Biochemist: The target is an SHSP domain-containing protein from Bacillaceae.

Target sequence: MNDDNWLSLMDEWLKNHFLDPLTSVLDETEFRIDVYETDKEFIVEALLTNCQKSSIYLSVNKNVLTIKAMIHDSNLFEEKQRSIEFPVSIDQNPIHAVFANEILEIFIQKEQQQNKKLTSIIDIQFL

Starting minibinder: FKRPPHYVPMRARLAYEKGLFSLRDQAQAVLDKLKAGRGSEADIREAFRLVREIAELEADFARQ

This is the structural model for those sequences.
Amino acid sequence: MNDDNWLSLMDEWLKNHFLDPLTSVLDETEFRIDVYETDKEFIVEALLTNCQKSSIYLSVNKNVLTIKAMIHDSNLFEEKQRSIEFPVSIDQNPIHAVFANEILEIFIQKEQQQNKKLTSIIDIQFL
Amino acid sequence: FKRPPHYVPMRARLAYEKGLFSLRDQAQAVLDKLKAGRGSEADIREAFRLVREIAELEADFARQ
């Protein structure tokens, strides 16, 4: 009992199941980032394959986090960049970053410091 | 495909995606053979197996 209806339904399911309208062109032209939110923090992860570790640069301006790095791509050494816009200002929030296994992880605490006297220096721990 | 609603380290997510896309490619190849009229009963069973394996991989990953 070969019902072409099941084959057509399975084919349609397979195609629709793997559509991802949220994938950014910038993941391909620059580098992939993923953004998460937990109860206590925002988490930004960047896949920096073949980057020069000393070139990784992080900056914050109000609600925008910017990530820059020099990346080898097809024998070329290019500066790549991504910016993430948050719904709130993050320049008063503690930020920690860790680079390991070609992945940069950035943890932004949602709780701001009450008596802010810190500079905007973001230290990256290399592992 | 469905991305998890909670934080999972990127290395694990990349491995999961690679596994899913491999299963998708295998399933597509079997479906293409069946659509062309070249499939056997074994290919029909394989198509259902691959679709189930995709669903099971997604369920397992969601429980992490």

Structural biologist: All the structures and binding effects we discuss are predicted rather than measured.

Biochemist: What do the binder changes Y7R and R13K do? Loop residue Y7 touches target Y36 and I43 and hydrogen-bonds to E45 and E105; R13, in helix 1, pairs with target D34 and E45.

Structural biologist: Computed binding holds level, so the start remains the incumbent. R7 forms salt bridges with both glutamates and K13 keeps the old pairings, suggesting an even trade of polar contacts.

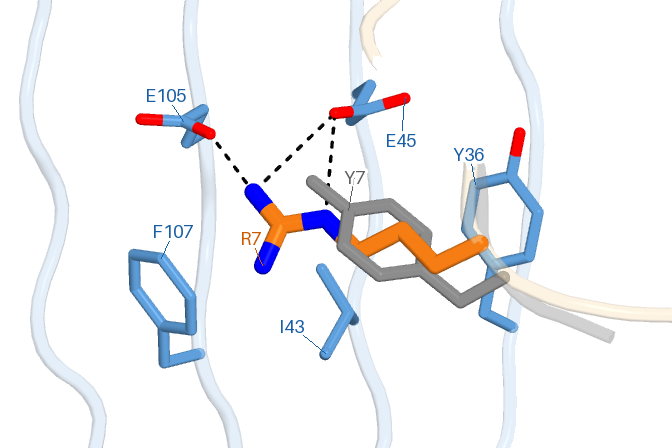
Y7R near target Y36, I43, E45 and E105, with the old side chain gray, the new orange and target residues blue. Each close-up shows one of several predicted models, with close polar atoms joined by dashes; only those that persist from model to model count as bonds in the text.

Biochemist: And F21Y with E58P? F21, in helix 1, touches target F18; E58, in helix 2, hydrogen-bonds to target H17.

Structural biologist: Predicted binding is about the same, and neither change is kept. Y21 still meets F18, while P58 loses H17. The pose shifts, and new contacts from helix 2 may compensate.

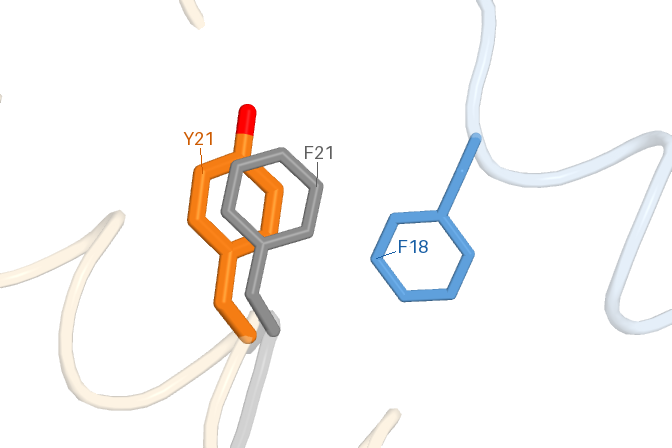
F21Y beside target F18.

Biochemist: What about P4V, R13K and L31V? Loop residue P4 has no lasting contact, R13 has its salt bridges, and L31, in helix 1, touches target M10 and D11.

Structural biologist: This variant is predicted to bind more tightly and becomes the incumbent. V4 reaches target Y36, K13 keeps D34 but loses E45, and V31 adds target L7 and L14. Binder F1 moves to target V35, F42 and I84. Broader hydrophobic contact may explain the gain, though no change is isolated.

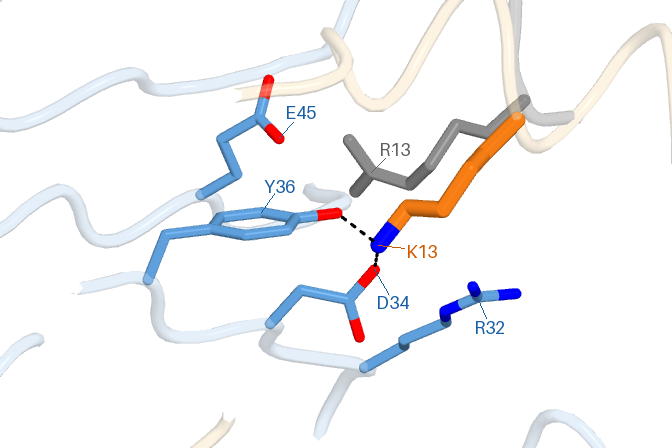
R13K among target R32, D34, Y36 and E45.

Biochemist: R11S and K35W, both in helix 1? R11 grazes target N101 and I103; K35 touches target L7 and pairs with D11.

Structural biologist: Computed binding drops sharply, with no reliable placement of the binder. Tryptophan cannot replace the salt bridge, which may contribute.

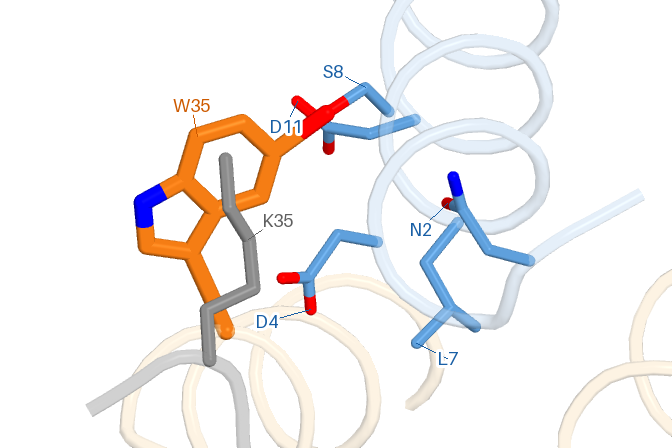
K35W near target L7, S8 and D11.

Biochemist: E17D, V51F and I54Y? E17, in helix 1, pairs with target R32. In helix 2, V51 touches target M10 and W13, and I54 touches W13 and F18.

Structural biologist: They are predicted to impair binding severely, leaving the arrangement uncertain. A shorter acid might miss R32, or the rings might crowd the target helix.

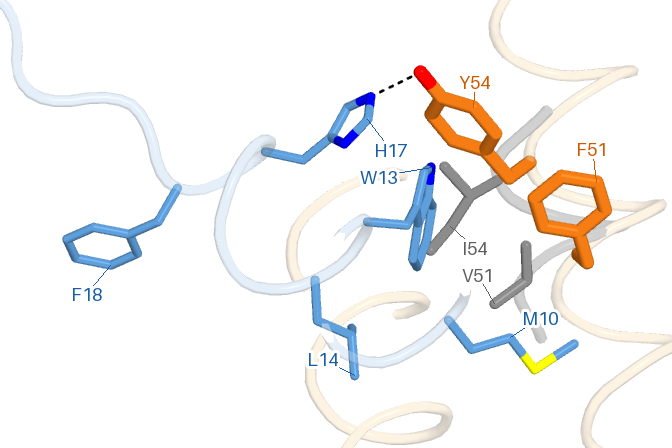
I54Y and V51F near target M10, W13 and F18.

Biochemist: How about R3P, K13R and F21Y? Loop residue R3 pairs with target E37 and K13 with D34, while F21 touches F18 and P21.

Structural biologist: The modelled interaction gets weaker. P3 has no stable partner, R13 matches lysine's contacts, and Y21 loses P21. Binder K2 also loses backbone hydrogen bonds to target V35 and E37, so the loop may sit less securely.

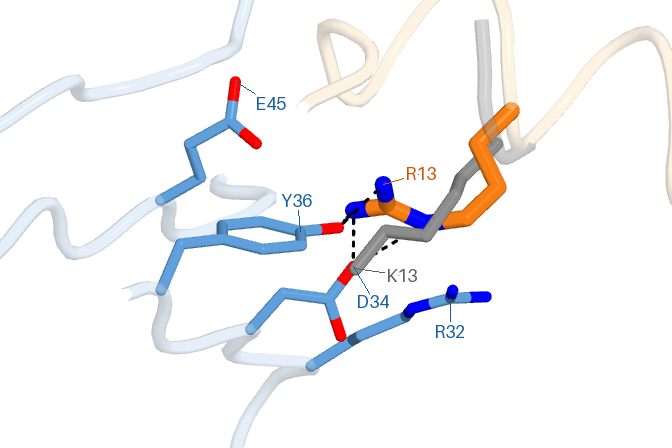
K13R among target R32, D34, Y36 and E45.

Biochemist: R11N with A27K? R11 skims target N101 and I103; A27, in helix 1, rests against target L14.

Structural biologist: Computed binding goes far down, and no dependable complex emerges. Lysine may be too long and polar for that hydrophobic spot, but R11N could also matter.

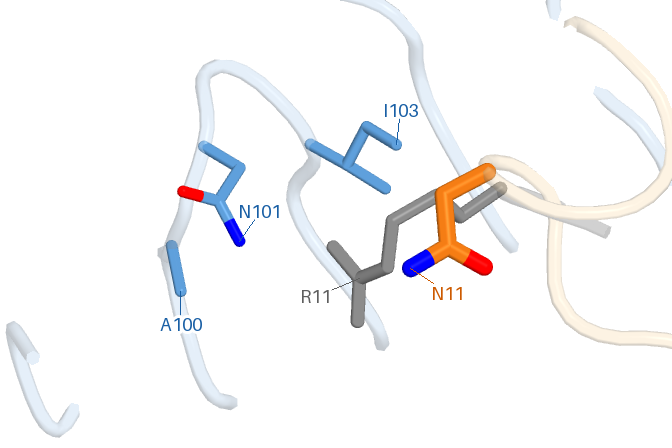
R11N near target A100, N101 and I103.

Biochemist: F21W and F48M? F21 touches target F18 and P21; F48, in helix 2, touches target W6 and M10.

Structural biologist: This variant is predicted to bind much more weakly. W21 makes no lasting contact, M48 retains only W6, and binder Q28 loses target D11 and L14. Both replacements may fit the hydrophobic surface less well.

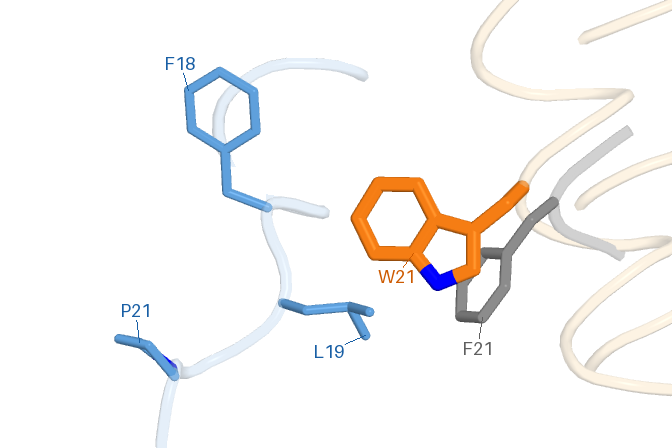
F21W near target F18, L19 and P21.

Biochemist: What of R24A, A27S and K35R along helix 1? The old residues meet target F18, L14, and L7 plus D11, respectively.

Structural biologist: The modelled interaction gets far weaker, with no trustworthy contacts to inspect. Trimming R24 and making position 27 polar could cost hydrophobic packing.

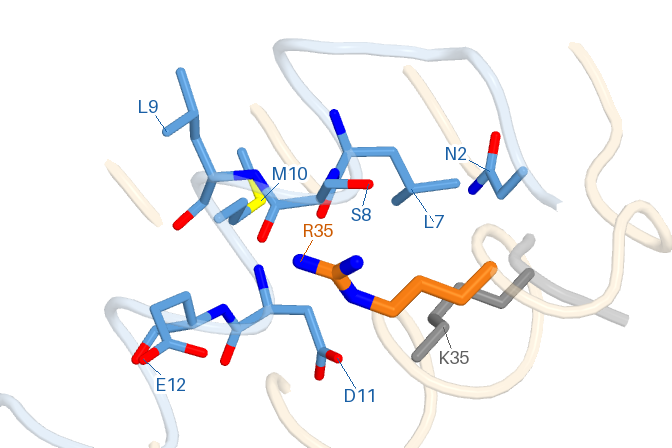
K35R near target L7 and D11, with the variant laid onto the earlier design's pose.

Biochemist: K2N, V8I and A47I? In the loop, K2 bonds to the backbone of target V35 and E37, and V8 brushes Y36 and E45. A47, in helix 2, touches target M10.

Structural biologist: Computed binding goes up, and all three carry forward. N2 keeps only the V35 bond, I8 gains a backbone hydrogen bond to Y36, and I47 reaches target W6 as well as M10. The added bond and fuller packing plausibly outweigh the losses.

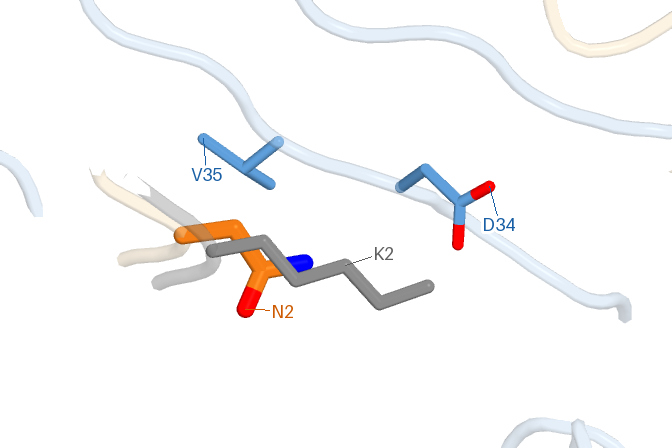
K2N beside target D34 and V35.

Biochemist: K18E with F21Y? K18, in helix 1, has no regular partner; F21 touches target F18 and P21.

Structural biologist: The pair is predicted to impair binding. Y21 keeps both contacts and hydrogen-bonds to the backbone of target L19, while E18 stays unengaged. Those contacts don't explain the decline, though binder R3 loses its bridge to target E37.

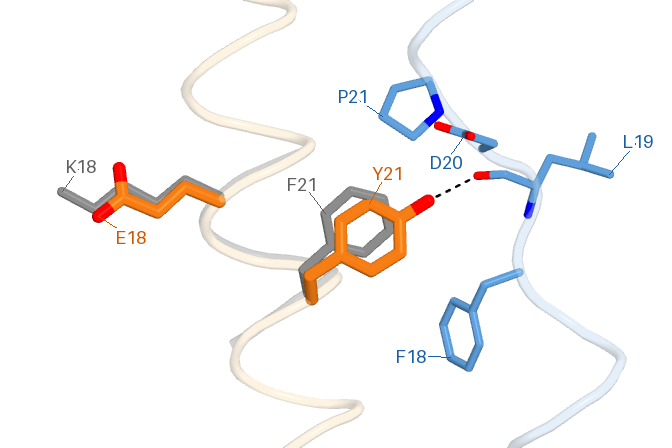
F21Y and K18E with target F18, L19, D20 and P21.

Biochemist: And N2K, V31L and I47A? N2 bonds to target V35, V31 touches target M10, D11 and L14, and I47 touches target W6 and M10.

Structural biologist: Computed binding falls steeply. K2 regains target E37, but L31 loses L14, A47 scarcely reaches M10, and binder I8 loses its bond to target Y36. Poorer packing against the target helix is a likely contributor.

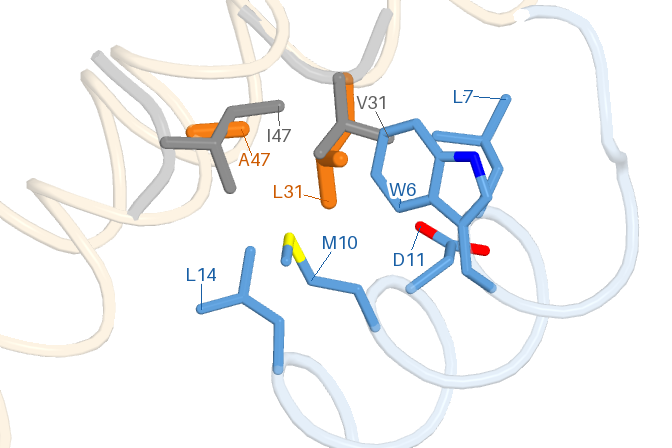
V31L and I47A near target W6, M10, D11 and L14.

Biochemist: Y7W and R11F? Y7 hydrogen-bonds to target E45 and E105; R11 lightly contacts target N101 and I103.

Structural biologist: Much weaker binding is predicted, without a credible docked structure. Losing tyrosine's hydroxyl may matter. Every variant replacing R11 fares similarly, but each carries another change.

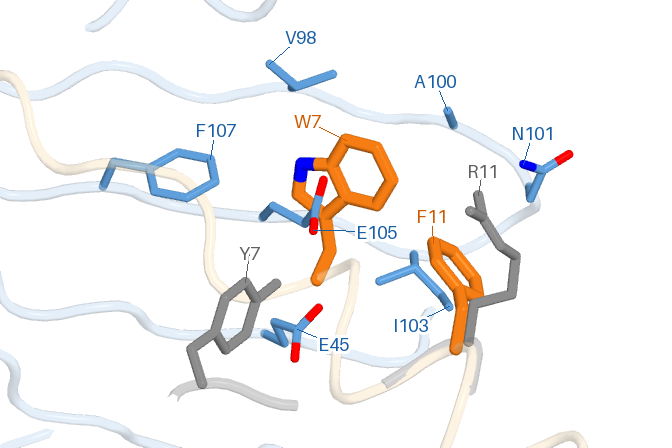
Y7W and R11F near target E45, N101, I103 and E105, with the variant laid onto the earlier design's pose.

Biochemist: R3N, F21Y and V31L? R3 pairs with target E37, F21 touches F18 and P21, and V31 meets target M10, D11 and L14.

Structural biologist: The modelled interaction weakens greatly. N3 and Y21 make only glancing contacts, and L31 again misses L14. Valine's compact shape may suit that site better, though the blame cannot be divided.

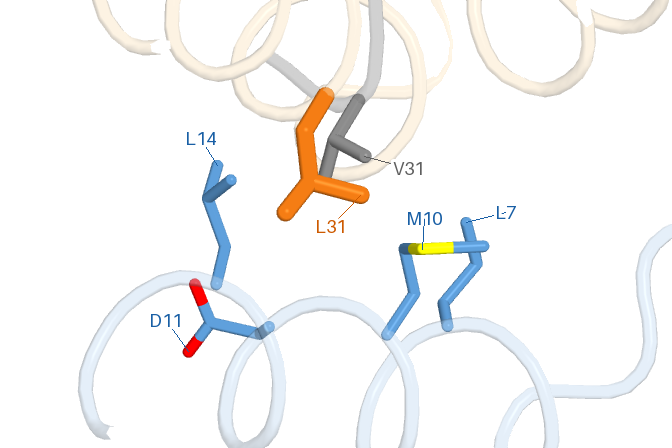
V31L near target L7, M10, D11 and L14.

Biochemist: M10H and Q28L, in helix 1? Binder M10 lies against target D34, E45, L47 and I103; Q28 hydrogen-bonds to target D11 and touches target L14.

Structural biologist: They are predicted to impair binding heavily, and the binder's position is unresolved. Histidine may fit poorly where flexible, nonpolar methionine sits, and leucine's side chain cannot hydrogen-bond.

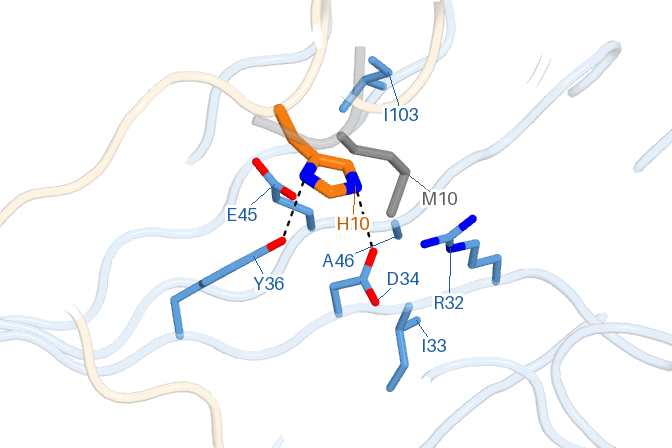
M10H near target D34, E45, A46 and I103.

Biochemist: R3P with A55F? R3 pairs with target E37; A55, in helix 2, has no consistent contact.

Structural biologist: The modelled interaction gets stronger, making this the incumbent. P3 lies against target V35, Y36 and E37, F55 meets target W13, and binder V4 gains backbone bonds to V35 and E37. Strand-like pairing and aromatic packing may both help. R3P also appears in a variant with lower computed binding, so any benefit may depend on its neighbours.

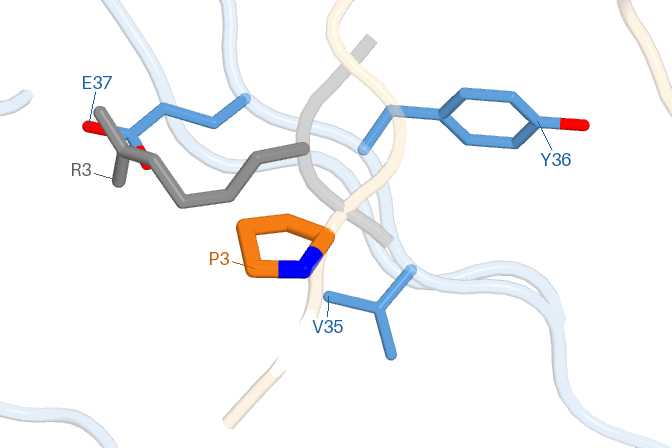
R3P beside target V35, Y36 and E37, with the old binder laid onto the new pose.

Biochemist: Which design is best overall?

Structural biologist: That one, predicted to bind far more tightly than the start, with a confidently modelled interface. It carries K2N, R3P, P4V, V8I, R13K, L31V, A47I and A55F.

Final sequence: FNPVPHYIPMRAKLAYEKGLFSLRDQAQAVVDKLKAGRGSEADIREIFRLVREIFELEADFARQ

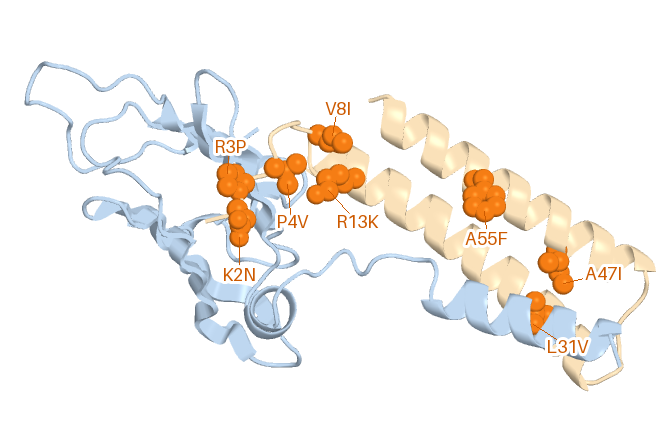
The final complex, with the target pale blue, the binder pale orange and side chains differing from the start as orange spheres.

Biochemist: What does this target want from a binder?

Structural biologist: The predictions favor covering two surfaces. Along the target's strands, they favor nonpolar binder residues F1, P3, V4 and I8, with backbone bonds to target V35 and E37. Nearby, binder Y7 supplies a ring and hydroxyl, M10 a flexible hydrophobic chain, and K13 and E17 charges complementary to target D34 and R32.

Around the target's helix and the following loop, they favor well-fitted hydrophobic groups on the binder: small A27, compact V31 and V51, isoleucine at 47 and 54, and phenylalanine at 21, 48 and 55. Binder Q28 and K35 provide polar partners for target D11.

They disfavor variants with extra bulk at binder positions 21, 27, 31, 51 or 54, replacements for Y7, M10 or R11, or loss of those D11 partners. Since the changes always come in groups, each single-position preference remains an inference.